# Shaping a minibinder against a Streptomyces YqcI/YcgG protein

Look first at a valine, a greasy side chain on a loop just ahead of an arginine-rich helix. It marks the binding site on our target, a YqcI/YcgG family protein from Streptomyces.

Here is the target: MNPSAHRCGHRTGEAVSSSSTTHRGLFRSGSRPEGLESHLAQFAETAGSRDFPCVFAPLALRKDELLFGVGNVAQDGWNAAVTLMDLAAEAIWEEPDQVVVLWLDGIGSDSLDSDHEAFRQILLALLEAGGEWPADAPTDPADPKWNFWYKGIDFFINVSTRHHRLRRSRNLGHPFTLVVQSRASFDRLPVHAAAARRQIRRRISTYDAVGLSAHLGTHGDAPELPQYFLGDTNGCPYAAVTEQDVTSRVETARGHA

And here is our starting minibinder, 63 residues long: SREQLKQASIDAAAMAFYLRKGESYDDYLKSGSFEKLLDFINYLPDKELKETRNQFIEDVKKE

Co-folded model of the target and the binder:
């Protein structure tokens, strides 16, 4: 293991960020492009707050360890999300523990159901754009070992919307936010992660106006896909994609080998 | 007292790690896992840190 590979990136990244575009690259909050003051303020007031259930989010923000990206769906369609996820995949290849926060402007959704439909369309667009789905990875989203694979990354995707009113932990102020990371980063969590997870669940019970989702409490023993987009209440889970959605697209990629 | 609470929490978590034996203790102390433990402990208010310390102690007893 190279000790220099464990260091956070370059100390000079802050100095050159003022000219970056909104969707050509990812950025740290200390080097944000102009015009994103509102995006960062909404994130800091929610995920960055002392009350937010995931204590690692405000810590990562304070240390400027998060990468951010912004895309405009009204301008670029679902390709806005594909471009951002390509960048996220590259960042995670370079640093497997990297967490990436992706703001999608311009979705135009007016309800939680239409937010979920947008998420479904994003996942379908990602499947169409291709990438490796490992030969030994499940393709059936109902499989408890299933996760979303894109460009060789075993993604865990957390969707937050402005239409989450009771499940406040899924509302980061911005209309539509993806928080993405590698699922393998959970495998590298500290040996005391169970205690941290229990404390996070206690915080959720105080922060949300709805009880814990059963899908959070069954991690590893139940399908992961419903965890990506939780409902505002504890009703039936949302189903973004089916096994056929996955297999019809990834079989083409596997057939190329 | 806050410092005593933090040290007790670190000790309990370290004992739980030792009993689980996932890797050498020296390697753990130099790893990102220990750094995240310290961040987590330093972040929590006293009430929550006491709850977390008690949970670490319970985890040790179950090992």
């Amino acid at each position: 293991m190279n000790p220099s590979a464990h260091r956070c990136g370059h100390r000079t990244g802050e100095a050159v960020s003022s000219s970056s575009t909104t969707h050509r690259g990812l950025f740290r909050s200390g080097s944000r492009p102009e015009g994103l003051e509102s995006h960062l303020a909404q994130f800091a007031e929610t995920a960055g707050s002392r009350d937010f259930p995931c204590v690692f989010a405000p810590l990562a923000l304070r240390k400027d360890e998060l990468l951010f990206g912004v895309g405009n769906v009204a301008q670029d369609g679902w390709n806005a999300a594909v471009t951002l996820m390509d960048l996220a995949a590259e960042a995670i290849w370079e640093e497997p523990d990297q967490v990436v926060v992706l703001w999608l402007d311009g979705i135009g959704s007016d309800s939680l159901d239409s937010d979920h439909e947008a998420f479904r369309q994003i996942l379908l667009a990602l499947l169409e754009a291709g990438g490796e789905w490992p030969a030994d990875a499940p393709t059936d989203p109902a499989d408890p070992k299933w996760n979303f694979w894109y460009k060789g990354i075993d993604f865990f995707i957390n969707v937050s919307t402005r239409h989450h009113r009771l499940r406040r932990s899924r509302n980061l102020g911005h209309p539509f936010t993806l928080v993405v990371q590698s699922r393998a980063s959970f495998d590298r969590l500290p040996v005391h992660a169970a205690a941290a997870r229990r404390q996070i669940r206690r915080r959720i019970s105080t922060y949300d106006a709805v009880g814990l989702s059963a899908h959070l409490g069954t991690h590893g023993d139940a399908p992961e896909l419903p965890q990506y987009f939780l409902g505002d209440t504890n009703g039936c889970p949302y189903a973004a994609v089916t096994e056929q959605d996955v297999t019809s697209r990834v079989e083409t990629a596997r057939g190329h080998a | 007292s806050r410092e005593q609470l933090k040290q007790a929490s670190i000790d309990a978590a370290a004992m739980a790690f030792y009993l689980r034996k996932g890797e050498s203790y020296d390697d753990y102390l130099k790893s990102g896992s220990f750094e995240k433990l310290l961040d987590f402990i330093n972040y929590l208010p006293d009430k929550e840190l006491k709850e977390t310390r008690n949970q670490f102690i319970e985890d040790v007893k179950k090992e």

Every structure and binding change here is predicted by a model, not measured. We compare each variant with the parent, the best design so far, and edits are always to the binder.

## 1. K36F and L44Y

K36 grazes the target's F56 and D97, while L44 brushes its V55, Q199 and R203. Making both aromatic is predicted to destabilize the complex greatly. No reliable pose emerges, so we cannot apportion blame.

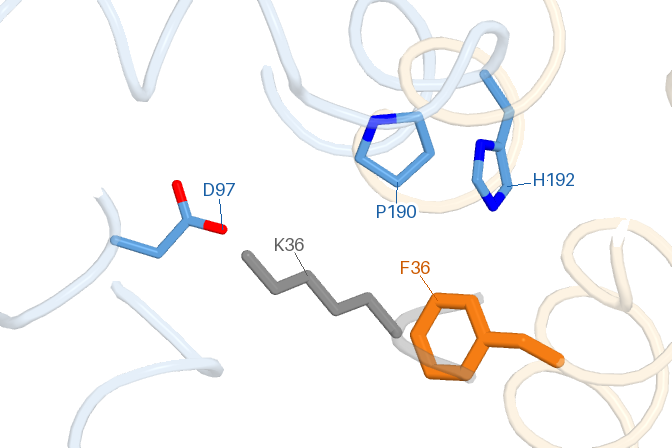
K36F, laid onto the parent's pose near target D97, P190 and H192, with the old side chain gray, the new orange and the target blue. These views use one predicted model apiece and draw its polar contacts as dashes; some don't hold up in repeat predictions, and the text doesn't count them.

## 2. D39W and F56Y

D39 forms a salt bridge with target K63, and the binder's own F56 rests on target A195. The prediction is a far less stable complex, with no convincing pose. Lost charge or added bulk could be responsible.

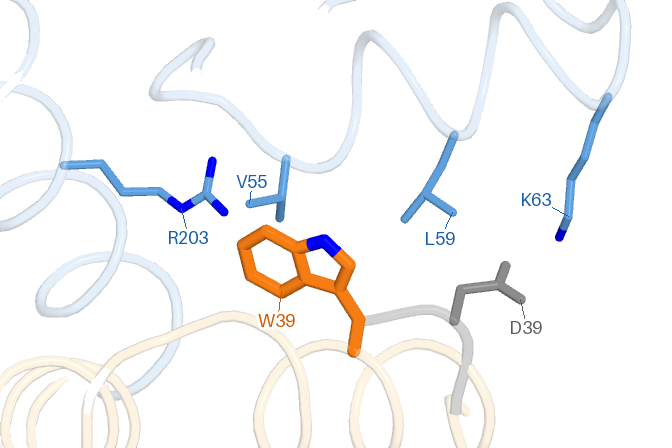
D39W on the parent's pose, near target L59 and K63.

## 3. Q55D

Q55, on binder helix 4, lies against target A195 and R198. Aspartate here is predicted to stabilize the complex. It keeps that packing and adds salt bridges to target R198 and R202, so complementary charge probably explains the gain. This becomes the parent.

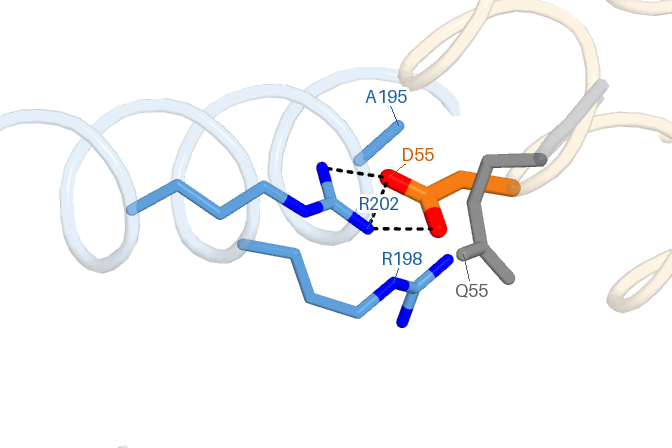
Q55D with target A195, R198 and R202.

## 4. D55H

Now histidine replaces that arginine-paired aspartate. This is predicted to destabilize the complex. H55 packs against target R198 and makes a backbone hydrogen bond with it, but apparently that cannot replace the salt bridges. We keep D55.

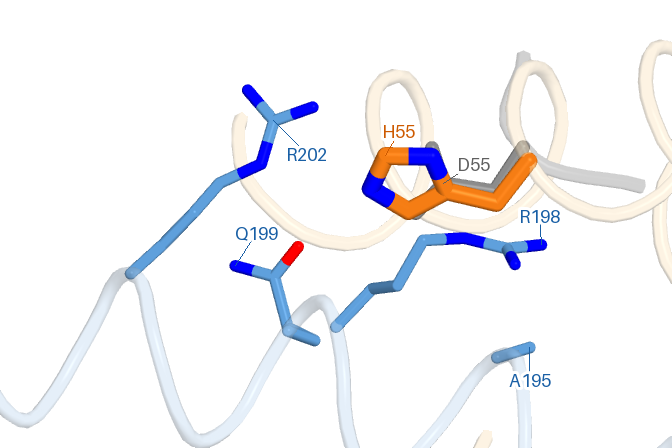
D55H beside target A195, R198, Q199 and R202.

## 5. F40A and E48Y

F40 nestles against target V55, F56 and A196; E48 contacts target Q199 and pairs with its R203. Predicted stability falls sharply, and the binder's placement becomes uncertain. We have removed both an aromatic ring and a charge, and either might matter.

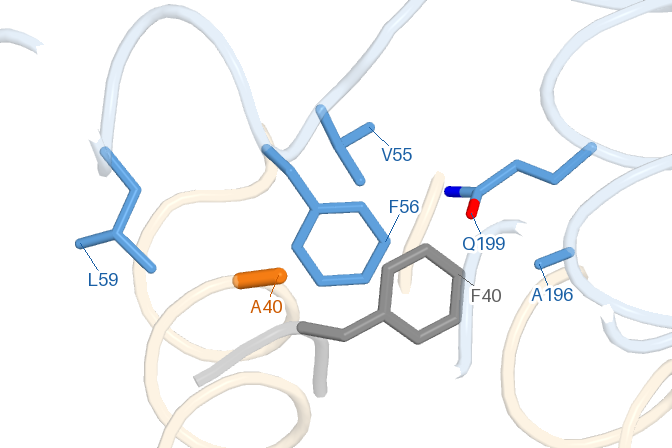
F40A among target V55, F56 and A196.

## 6. K36Y and E48Y

In this parent, K36 and E48 form salt bridges with target D97 and R203, respectively. Tyrosines at both are predicted to destabilize the complex severely, leaving no trustworthy pose. E48Y, shared with the previous variant, is a suspect, though neither variant isolates it.

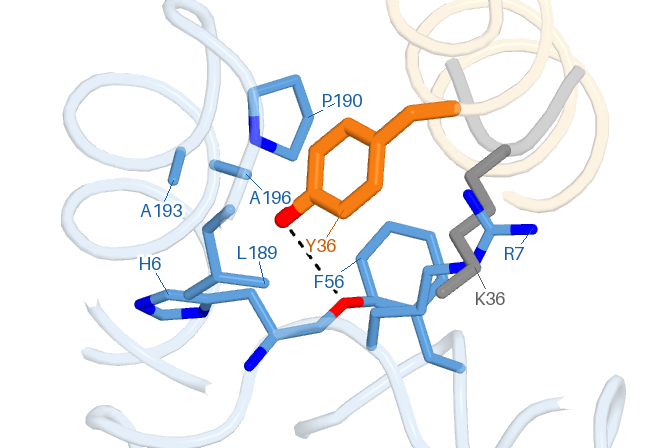
K36Y near target F56, L189 and P190.

## 7. K36H

What if we change only the lysine that pairs with target D97? Predicted stability is about the same. H36 settles against target F56, P190 and H192, hydrogen bonding to the last, perhaps an even trade for the salt bridge. The parent stays.

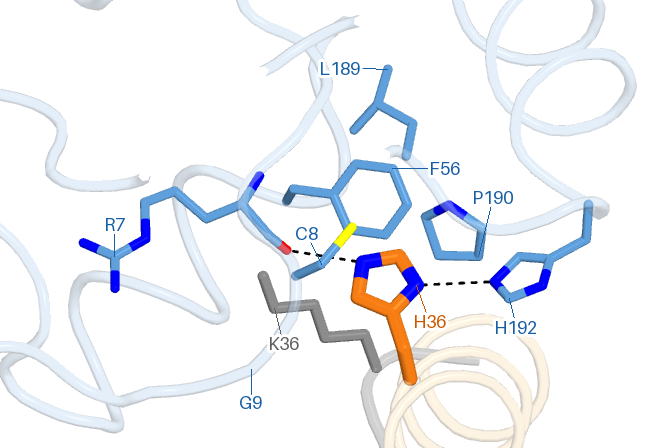
K36H with target F56, P190 and H192.

## 8. A16L

Over on binder helix 1, A16 hardly reaches our opening valine, target V191. Leucine is predicted to stabilize the complex greatly. It packs against V191, plausibly burying greasy surface that alanine leaves open. Hydrogen bonds involving backbone also appear from binder Y43, E48 and D55 to target S49, Q199 and R198, respectively. We carry L16 forward.

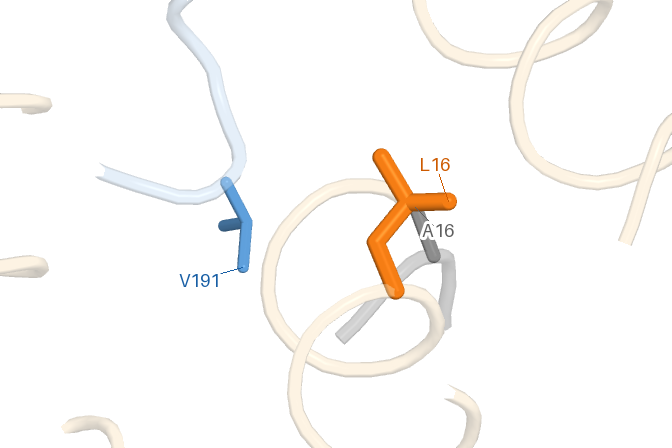
A16L beside target V191, with the old binder laid onto the new pose.

## 9. L44A and E48R

L44 only skims the target, whereas E48 engages its Q199 and R203. Together, these edits are predicted to destabilize the complex badly. There is no dependable pose to inspect, but an arginine facing target R203 could well be repelled.

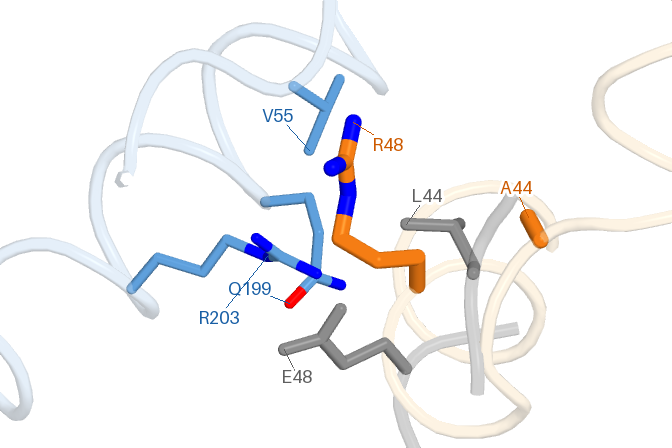
E48R and L44A on the parent's pose, near target V55, Q199 and R203.

## 10. D39L

We return to D39, the partner of target K63. With leucine, the modelled complex is less stable. L39 scarcely meets target L59 and K63, and hydrogen bonds elsewhere disappear. New packing by binder S33, F40 and L44 seems too little to offset those bonds and the lost salt bridge.

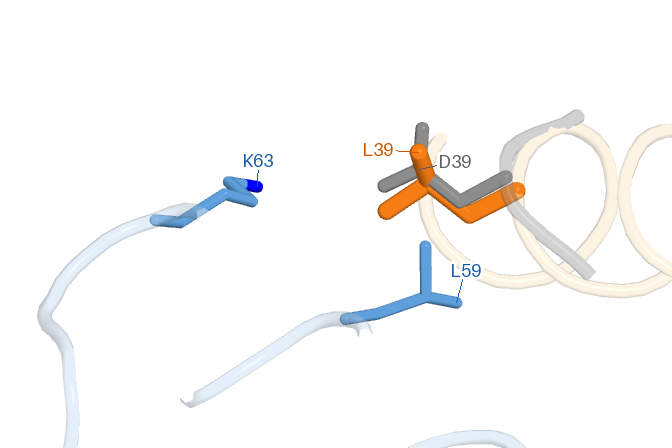
D39L beside target L59 and K63.

## 11. F17A and K36H

F17 leans on target V191, and K36 now rests against target T12. This pair is predicted to stabilize the complex. A17 almost loses contact, while H36 packs against target F56 and H192 and hydrogen bonds to H192. Histidine alone made little difference in an earlier parent, so we cannot credit either edit separately. Both enter the parent.

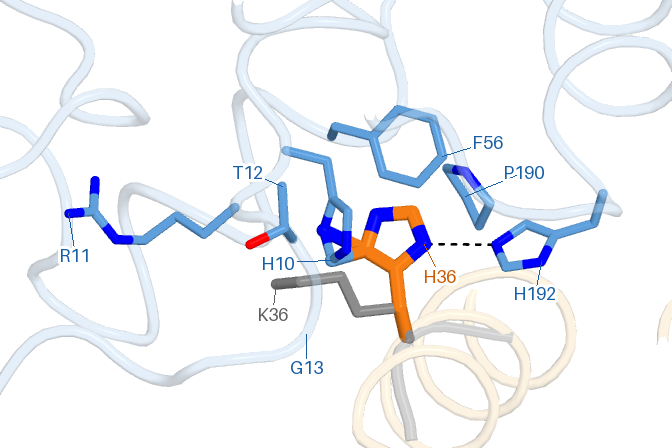
K36H among target T12, F56, P190 and H192.

## 12. E48T

Here we change only E48, which still lies against target Q199 and bridges to its R203. Threonine is predicted to destabilize the complex strongly, and no clear pose remains. The position probably needs glutamate's charge, its reach, or both.

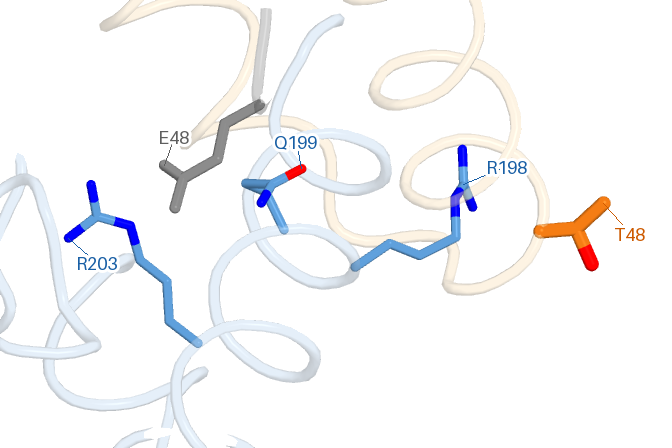
E48T on the parent's pose, near target R198, Q199 and R203.

## 13. S33L and D55I

S33 lightly touches target G13, P190 and H192; D55 pairs with target R198 and R202. The computed complex is much less stable. L33 packs against target P190, and binder E51 and E58 take up salt bridges with those arginines. But I55 cannot form any, and binder R20 loses its hydrogen bond to target V191. Lost charge at 55 would fit the histidine result, although S33L may contribute.

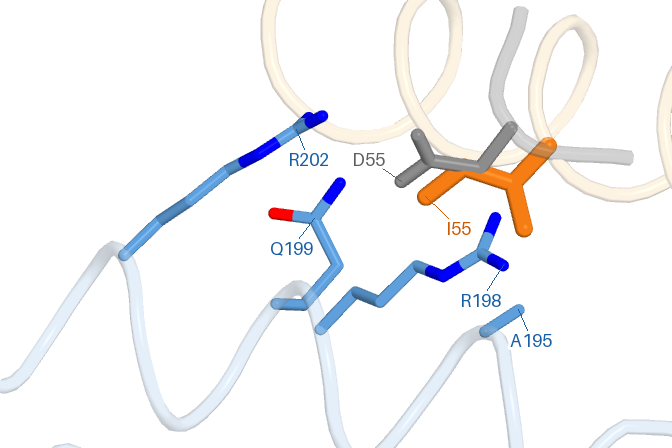
D55I with target A195, R198 and R202.

## 14. E51L and D59E

E51 hydrogen bonds to target Q199 and lies along its R202, while D59 pairs with target R198. We get a large predicted destabilization and no credible pose. Leucine cannot make that hydrogen bond, and the longer acid may fit poorly; we cannot separate the effects.

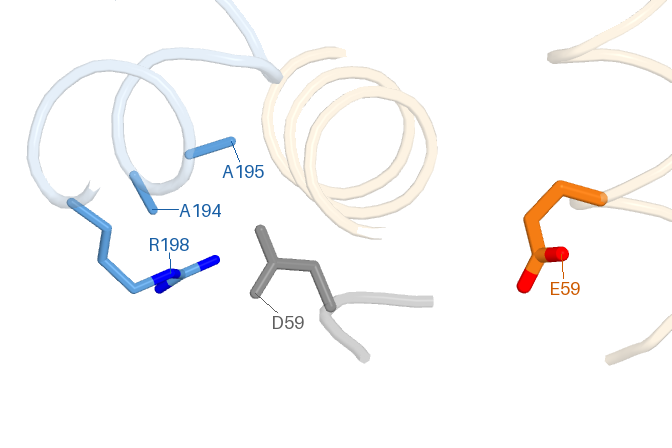
D59E on the parent's pose, near target A194, A195 and R198.

## 15. E51Q

Now E51, beside target Q199 and R202, becomes an amide. Predicted stability hardly moves. Glutamine preserves the hydrogen bond and packing, suggesting that charge is dispensable here. The parent keeps E51.

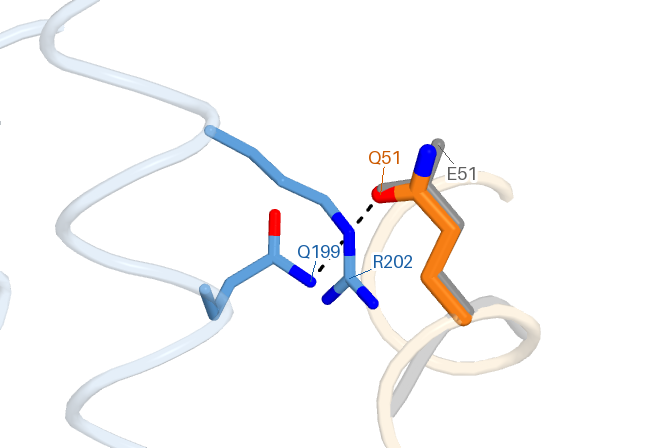
E51Q with target Q199 and R202.

## 16. Y28N

Y28, on binder helix 2, sits against target V191. Asparagine is predicted to destabilize the complex substantially. It makes no lasting contact with the target, probably because it is too short and polar to cover the valine.

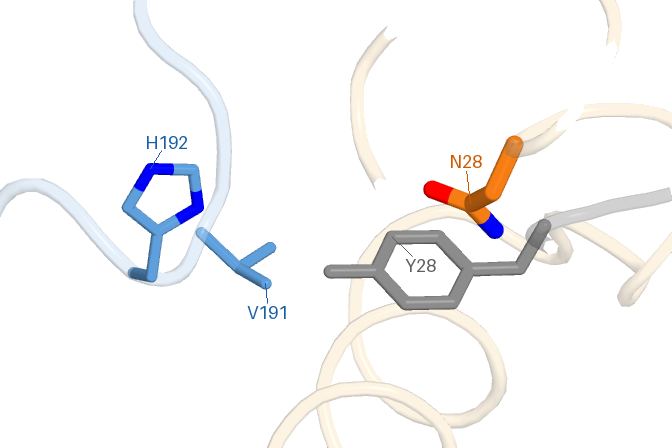
Y28N near target V191 and H192.

## 17. L37I

L37 rests on target H192. Swapping in its isomer is predicted to destabilize the complex. I37 still touches that histidine, so the contacts do not explain the loss.

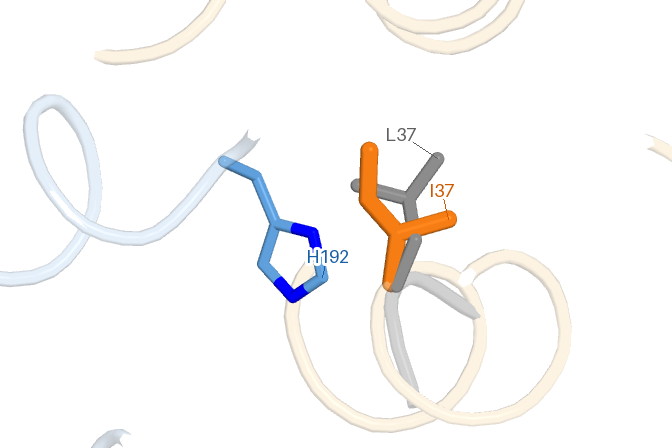
L37I beside target H192.

## What this target wants

Our best design is variant 11, carrying A16L, F17A, K36H and Q55D, and its predicted complex is far more stable than the starting one.

Here is its sequence: SREQLKQASIDAAAMLAYLRKGESYDDYLKSGSFEHLLDFINYLPDKELKETRNDFIEDVKKE

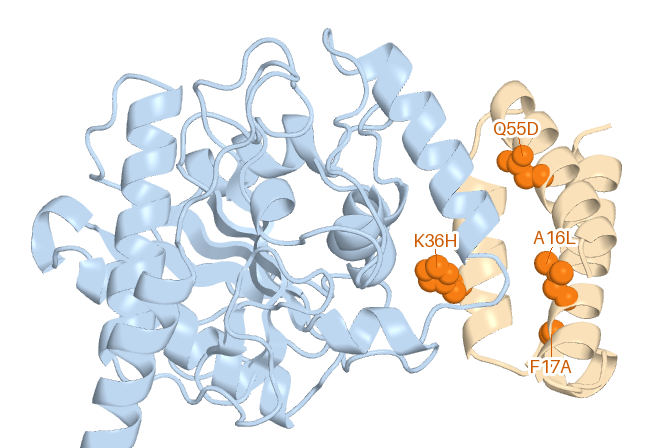
The final complex, with the target pale blue, the binder pale orange and side chains changed from the start as orange spheres.

So what do the predictions favor? First, hydrophobic cover for target V191, from leucine at binder position 16 and tyrosine at 28. Next door, target H192 is better served by leucine than isoleucine at 37, and histidine at 36 is favored in combination with alanine at 17.

Second, they favor acids facing the target's positive charges: binder D39 at K63, E48 at R203, and D55 at R198 and R202. Binder D59 also pairs with target R198, while position 51 accepts either glutamate or glutamine.

Third, the modelled interface lays the binder's aromatic F40 and Y43 against the target helix around V55, though no variant isolates their contributions.

The predictions argue against removing the acids at 39, 48 and 55, or putting a small polar residue at 28. Keep the valine covered and those charges paired.